The target is a DUF6176 family protein from Actinomycetes.

Target sequence: MRVELTRFRVQAGKQEEVAEWMEFLRSHMEAVQETLEPEQMYVETIFSETLDGIDYLYWYSVRGEGGTDLYESSHWLDAKHIEFWKSCIDPAFTPVDLTAQVTMMPARVIDSMHPLPQKQSPGSLPERKH

Starting nanobody, numbered sequentially along the chain: DVQLVESGGGLVQPGGSLRLSCAASGRAFSIPLMGWFRQAPGKEREFVVAIDWDGNTKDAVSLEGRFTISRDNAKNTVYLQINSLRPEDTAVYYCASGGGFDEELVEPPDYWWYWGQGTLVTVSS

Modelled complex:
């Protein structure tokens, strides 16, 4: 299990675009969920803060270890994410990666964090997946 | 937190070709800019090529088009094809990622957020 928190800076004057971005995510939650499963992304939460007149977005995530690097990045949702990212995130500000110290959760929650079961009968793996 | 892992470096003869790979760990939308730098012994790290999510590219003019970048967004991987290798191409090649494509800003290393550990390319004389 890998727990991460990263702070990004918002470009000046982009408050409305950020609000549109967050509403886009909320209104397309089923599509969001489709992008999370291949990554073994169990929790993803975006926090916002205004600090000294500057807006920040924080990406909090809980991922499974050994997650696939074969994520399907051509999903239409990811394309919209990148459009918003380019419009809202300040590329000149280096993100701040915060160090996770301890993560606490009930055992039954930890036990639910594993890859989805294969849907087909036991047998040879699909050749094109590897 | 993005991690970058280069591979494909090695010993090659002048005039040969080599393909380097860089696999990124992380979300595709959090790495909209990827690129390659290189550092020869005793020299500063220099820009080679960049590519954004949409496939827009910029290469260093001094390299005269011998270096081609491509991107497989489904795998979060970029490739560097190096053709017509010369002894002066001997360097450690670094993969990098950043937050956005700006042709005026991508050449300085300070514009880039995350860096790989590098892969050595040696062109024998």

Nothing here is measured: every structure and outcome is a computed prediction.

Round 1 makes A28G and I31M in the binder's CDR1. A28 grazes the target's Y71 and I82, and I31 has no steady contact. Is the predicted binding an improvement or a regression over the starting design?

Result: A regression. Neither new residue holds a contact, and the binder's D1 now packs on the target's E4. The contacts do not clearly explain the decline. The start remains the working design.

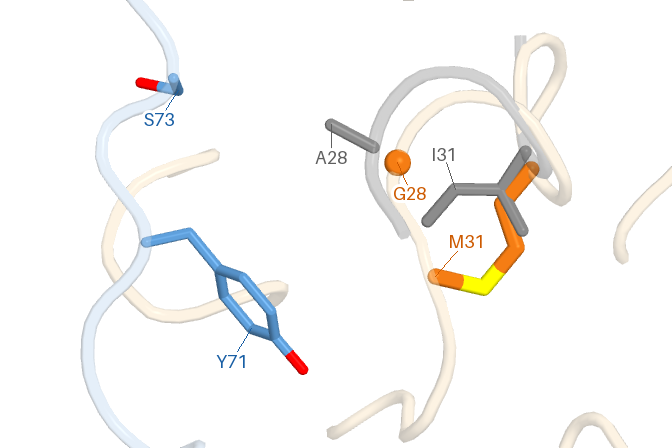
A28G and I31M near target Y71 and S73, with old side chains gray, new ones orange and target residues blue. The close-ups each come from a single predicted structure, whose polar contacts are dashed; the text follows the consensus of the predictions, so the two can differ.

Round 2 makes F29L and S30R in CDR1, and G100Y and Y114R in CDR3. F29 packs against target W59, H81, I82 and W85, while S30 brushes W85 and G100 brushes P91. Y114 rests on target P95 and hydrogen-bonds to D97. Is this variant predicted to bind less or more avidly than the working design?

Result: Less avidly, so it is dropped. In a shifted pose, R30 forms salt bridges with target E39, E44 and D78, R114 pairs with D97, and Y100 packs on K86 and P91. L29 keeps only W59, and the binder's R27 loses its salt bridge to target E44. The new charge pairs may not repay the lost hold on the target's helix.

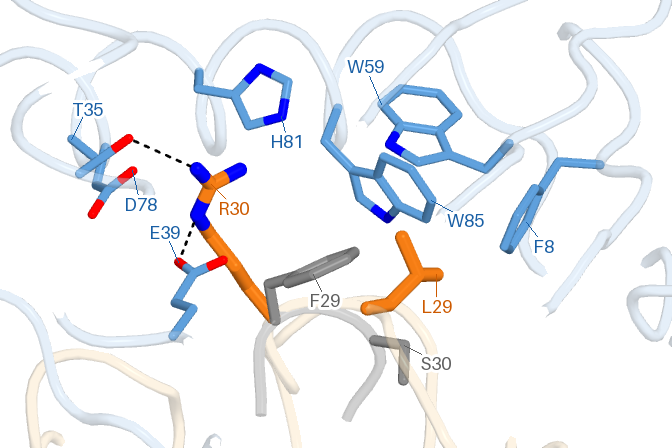
F29L and S30R near target E39, W59, D78, H81 and W85, with the old binder laid onto the new pose.

Round 3 makes D54L in CDR2, with G99D and G100V in CDR3. D54 forms a salt bridge with target K86; both glycines skim P91, and G99 also W85. Do these edits leave predicted binding intact?

Result: No, they impair it and are discarded. The pose moves, with D99 hydrogen-bonding to target W85 and V100 packing on K86. L54 finds no partner, and the binder's R27 trades target E44 for D97. Giving up the K86 charge pair is one possible cost.

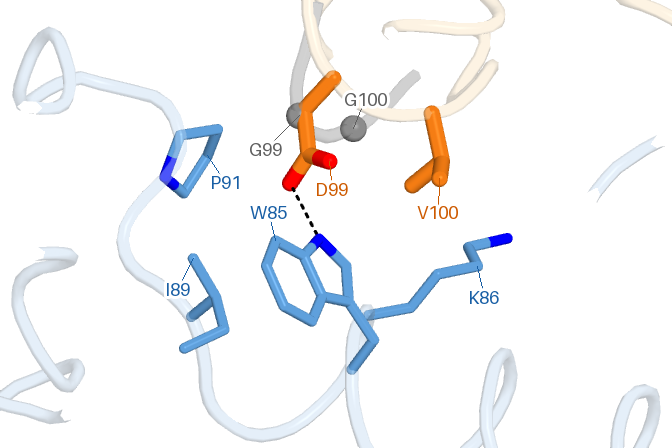
G99D and G100V beside target W85, K86, I89 and P91.

Round 4 makes A28G, F29E and P32M, all in CDR1. A28 lightly meets target Y71 and I82, F29 lies against W59, H81, I82 and W85, and P32 rests on W85. In modelled binding, is this an improvement or a regression?

Result: An improvement, and it becomes the working design. The binder resettles: E29 packs on target H81 and W85 and hydrogen-bonds to H81, M32 reaches K86, and G28 only grazes Y71. The binder's R27 gains packing on target F8 and W59, and its W113 bonds to the backbone of F93. Glutamate seems to suit this site by offering both a packing stem and a polar tip, though no edit is tested alone.

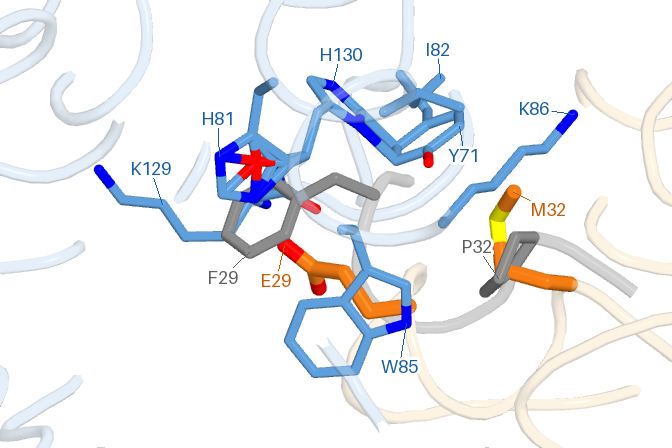
F29E and P32M near target Y71, H81, I82, W85 and K86.

Round 5 makes I31M in CDR1, W53F in CDR2, and G98S and Y111H in CDR3. I31 and G98 have no steady partners, W53 now only brushes target Y71 and I82, and Y111 packs on P91 and A92. Is binding expected to be less or more avid?

Result: More avid, and all four edits carry forward. With another shift in pose, F53 packs on target Y71 and I82, and M31 packs on Y71 and bonds to it through the backbone. S98 makes no lasting contact and H111 just skims P91. The smaller ring at 53 may seat better. I31M and A28G, unsuccessful together in round 1, are now both aboard, which suggests that context matters.

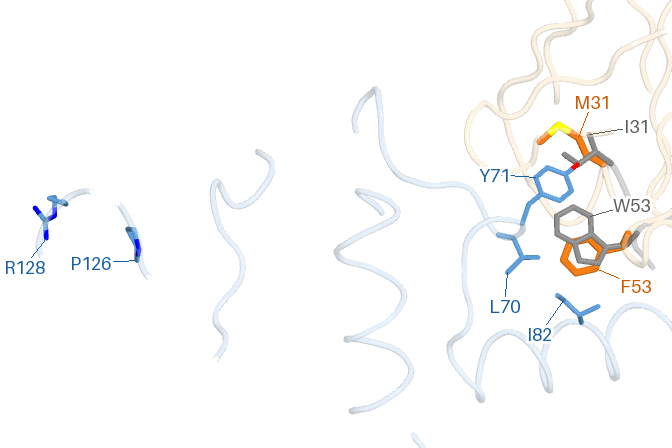
W53F and I31M beside target L70, Y71 and I82.

Round 6 makes E29D, S30R and M31Q in CDR1. E29 packs on target L70, H81 and W85 and hydrogen-bonds to H81, though it lies near the like-charged E44. S30 grazes target F8, and M31 holds Y71. Does predicted binding stay intact?

Result: No, it is badly impaired, and the working design stands. R30 gains target T6, F8 and a salt bridge to D97, but D29 keeps only W85 and Q31 hardly reaches Y71. The binder's R27 also leaves target F8 and W59. Aspartate is probably too short to reach H81, and glutamine may be too polar to replace methionine.

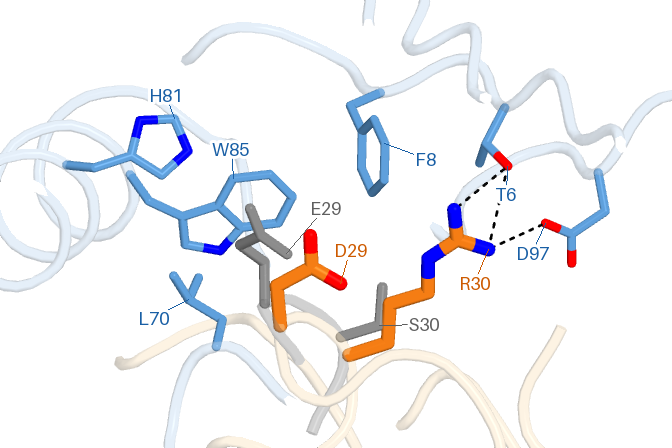
E29D and S30R among target T6, F8, H81, W85 and D97.

Round 7 makes G100D and P109G in CDR3. G100 lightly touches target P91, and P109 has no steady contact. Does the prediction show an improvement or a regression?

Result: An improvement, giving a new working design. D100 packs on target P91, while G109 stays off the target. Elsewhere, the binder's M32 exchanges target I82 for Y71, M34 gains L70, and F53 gains S73. Changing the loop's flexibility may help the binder settle, but the two edits cannot be separated.

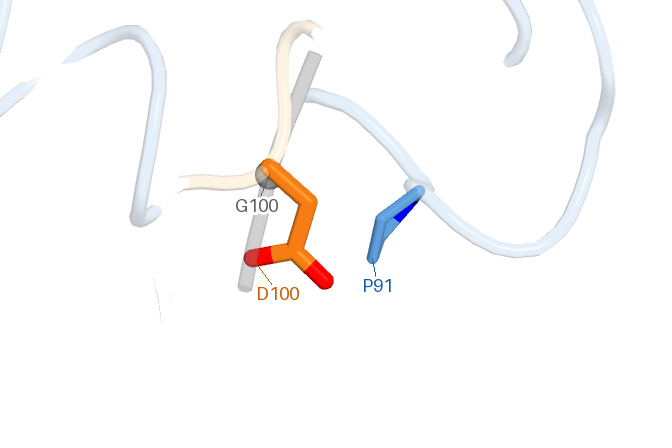
G100D next to target P91.

Round 8 makes G28T in CDR1 and Y114T in CDR3. G28 skims target D69 and Y71, while Y114 packs on D97 and hydrogen-bonds to it. Would the variant be expected to bind less or more avidly?

Result: Far less avidly, and it is set aside. T28 packs on target L70, but T114 loses contact, and the binder's G26 loses its backbone bond to target D69. Threonine likely cannot span the distance that tyrosine does, and a branched residue at 28 may disturb CDR1.

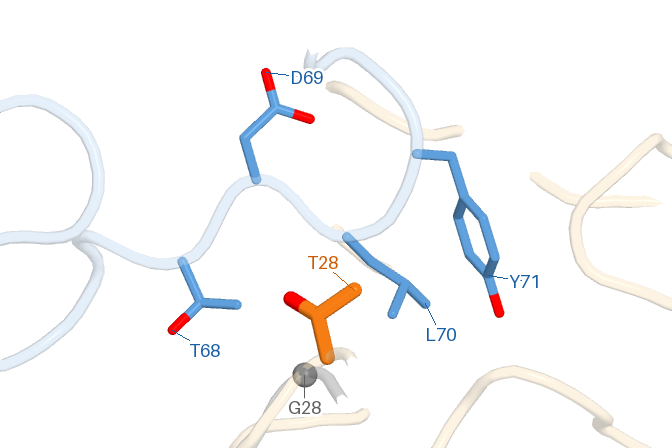
G28T beside target T68, D69, L70 and Y71.

Round 9 makes S30D in CDR1 and D100R in CDR3. S30 brushes target F8, and D100 rests on P91. Do the edits preserve modelled binding?

Result: No, they impair it severely and are not kept. D30 packs on target F8 and R100 still meets P91, but the pose shifts and the binder's G26 loses its backbone bonds to target R63 and D69. That indirect loss may matter more than either new side chain's contacts.

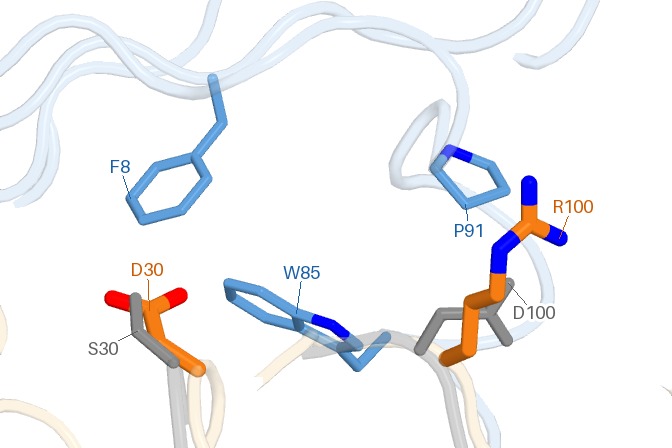
S30D and D100R near target F8, W85 and P91.

Round 10 makes M31Y, F53Y, H111Y and Y114M, spanning all three CDRs. M31 now packs on target D69 and L70, F53 on Y71, S73 and I82, and H111 on P91 and A92; Y114 bonds to D97. Is this a predicted improvement or regression?

Result: A large regression, leaving the working design unchanged. Y31 hydrogen-bonds to target D69, Y53 keeps Y71 and I82, and Y111 keeps P91 and A92. M114, lacking a hydroxyl, lets go of D97. As the pose moves, the binder's G26 bonds and R27 salt bridge also vanish, and these losses plausibly outweigh the gains.

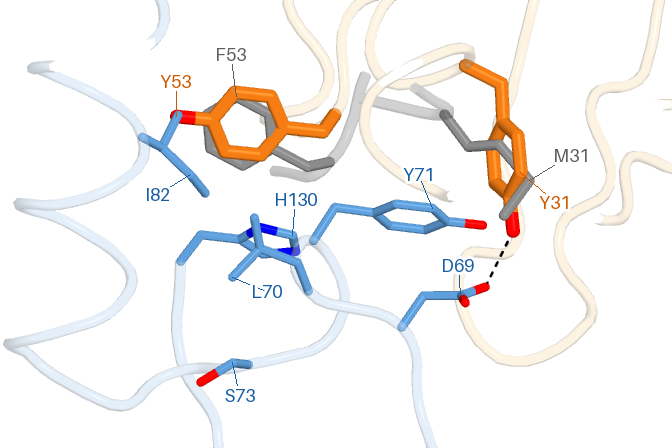
F53Y and M31Y near target D69, L70, Y71, S73 and I82.

Round 11 makes G26T and G28L in CDR1, with D100N and Y114W in CDR3. G26 bonds through its backbone to target R63 and D69, G28 skims D69 and Y71, D100 rests on P91, and Y114 holds D97. Is the computed binding less or more avid?

Result: Much less avid, so the edits are rejected. W114 keeps the bond to target D97 and adds F8 and P95, and N100 stays on P91. In the altered pose, however, T26 merely grazes target R63, L28 has no partner, and the binder's R27 leaves F8 and W59. The glycines may allow a backbone shape that bulkier residues resist.

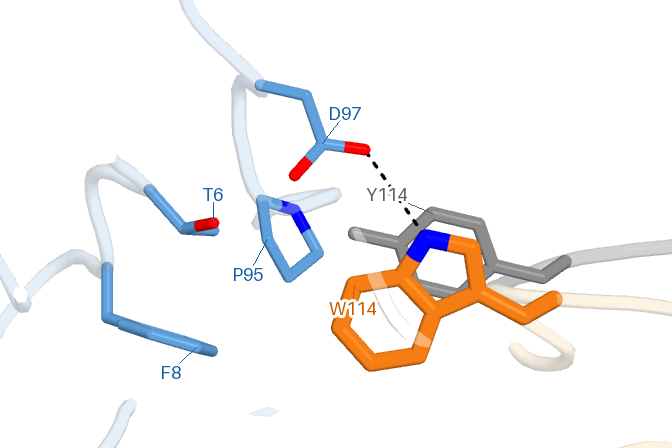
Y114W among target T6, F8, P95 and D97.

Round 12 makes R27S in CDR1, F53P in CDR2, and F101L and Y114D in CDR3. R27 packs on target F8 and W59 and pairs with E44. F53 covers target Y71, S73 and I82, F101 meets I82 and K86, and Y114 holds D97. Is binding predicted to survive intact?

Result: No, it suffers greatly, and the variant is dropped. No reliable pose emerges, so new contacts are unknown. Removing an arginine and three aromatic rings probably strips away too much packing, and D114 could repel target D97.

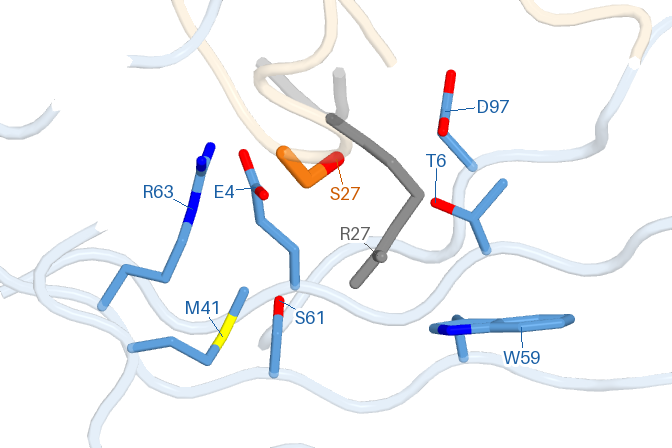
R27S near target T6, W59, S61 and R63, with the variant laid onto the earlier design's pose.

Round 13 makes G26D and R27V in CDR1, F53H in CDR2 and D100A in CDR3. G26 bonds to target R63 and D69, R27 engages F8, W59 and E44, F53 lies on Y71, S73 and I82, and D100 meets P91. Should we expect an improvement or a regression in binding?

Result: A steep predicted regression, and nothing is kept. The binder cannot be placed with confidence. Valine lacks arginine's reach and charge, and aspartate at 26 could clash electrostatically with target D69, but both explanations are conjecture.

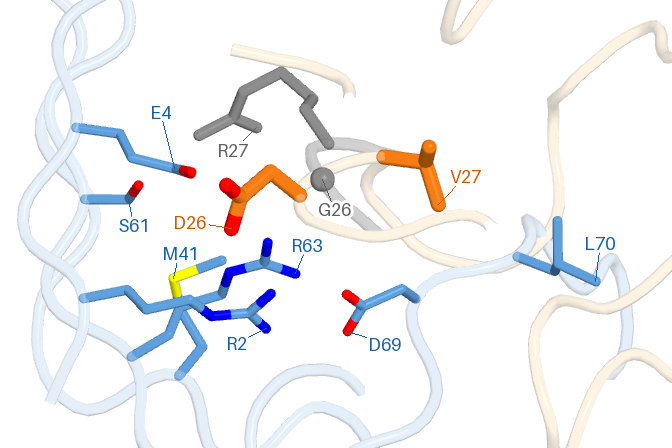
R27V and G26D near target E4, M41, R63 and D69, with the variant superposed on the earlier design's pose.

Round 14 makes M32F in CDR1, F53R in CDR2, and S98T and H111W in CDR3. M32 packs on target Y71 and W85, F53 on Y71, S73 and I82, and H111 on P91 and A92; S98 has no steady partner. Does the modelled variant bind less or more avidly?

Result: Far less avidly, and the working design stays. The pose is too uncertain to show contacts. Larger rings may crowd the interface, and arginine may fit poorly against target Y71 and I82.

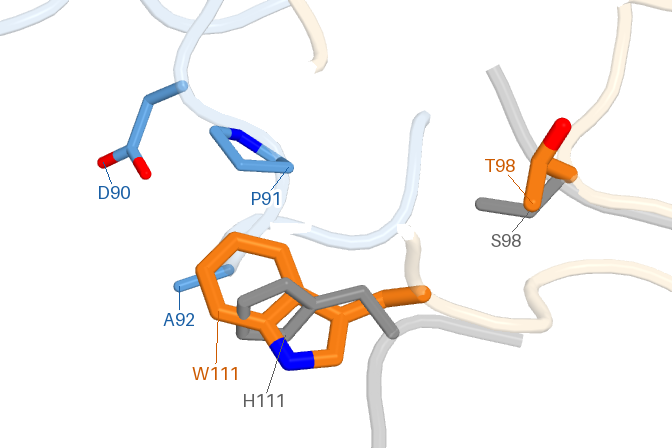
H111W and S98T near target D90, P91 and A92, with the variant overlaid on the earlier design's pose.

Round 15 makes M34P in CDR1, F53Q in CDR2 and Y114F in CDR3. M34 rests on target L70, F53 on Y71, S73 and I82, and Y114 hydrogen-bonds to D97. Do these edits leave expected binding intact?

Result: No, they harm it greatly and are abandoned. No dependable pose is found. Proline may distort the binder's backbone, glutamine gives up aromatic packing, and phenylalanine has no hydroxyl for target D97; any of these could contribute.

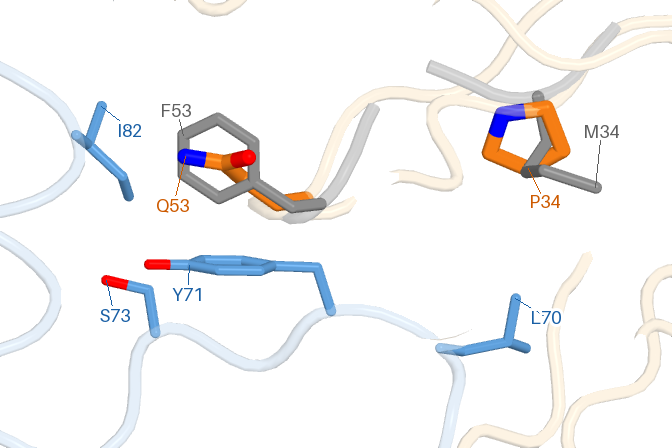
F53Q and M34P near target L70, Y71, S73 and I82, with the variant placed on the earlier design's pose.

Round 16 makes M32L in CDR1 and W113F in CDR3. M32 touches target Y71 and W85. W113 nestles among target F8, W85, P91, T94 and P95 and hydrogen-bonds to the P91 backbone. For predicted binding, is this an improvement or a regression?

Result: A large regression, again without a trustworthy pose, and the edits are dropped. Both look conservative, yet phenylalanine lacks tryptophan's breadth and hydrogen-bonding nitrogen, and branched leucine may not fit where flexible methionine does.

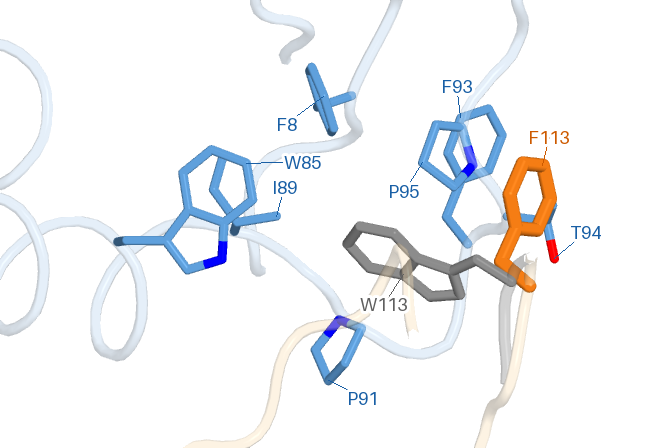
W113F among target F8, W85, P91, T94 and P95, with the variant laid onto the earlier design's pose.

The best design is that of round 7, carrying A28G, F29E, I31M, P32M, W53F, G98S, G100D, P109G and Y111H. It has a confidently modelled interface and is predicted to bind far better than the start.

Final sequence: DVQLVESGGGLVQPGGSLRLSCAASGRGESMMLMGWFRQAPGKEREFVVAIDFDGNTKDAVSLEGRFTISRDNAKNTVYLQINSLRPEDTAVYYCASSGDFDEELVEPGDHWWYWGQGTLVTVSS

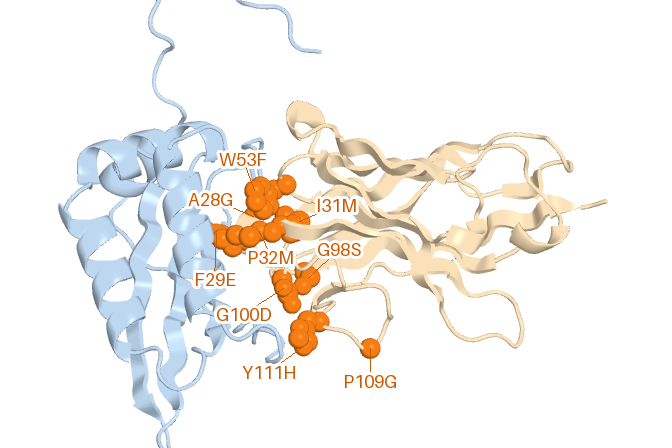
The whole final complex, with the target pale blue, the binder pale orange and side chains that differ from the start as orange spheres.

What does this target want from a binder? The predictions favor covering its aromatic and nonpolar surface, with well-placed polar bonds alongside. In CDR1, that means glycines at 26 and 28, arginine at 27 for target F8, W59 and E44, and glutamate at 29 to reach H81 and W85. Flexible methionines at 31, 32 and 34 meet target L70, Y71 and W85. Phenylalanines at binder positions 53 and 101 flank target I82, and framework N73 and N76 bond to the target's loop from G67 to E72. In CDR3, the favored residues are aspartate at 100 and histidine at 111 against target P91, tryptophan at 113 between F8, W85 and that same loop, and tyrosine at 114 to donate a hydrogen bond to D97.

The predictions disfavor variants that enlarge the CDR1 glycines, put a charge at 30, shorten 27 or 29, or replace F53, W113 or Y114. Because the edits always come in groups, these are tendencies rather than verdicts on single residues. New salt bridges or extra packing generally fail to compensate when established contacts are lost.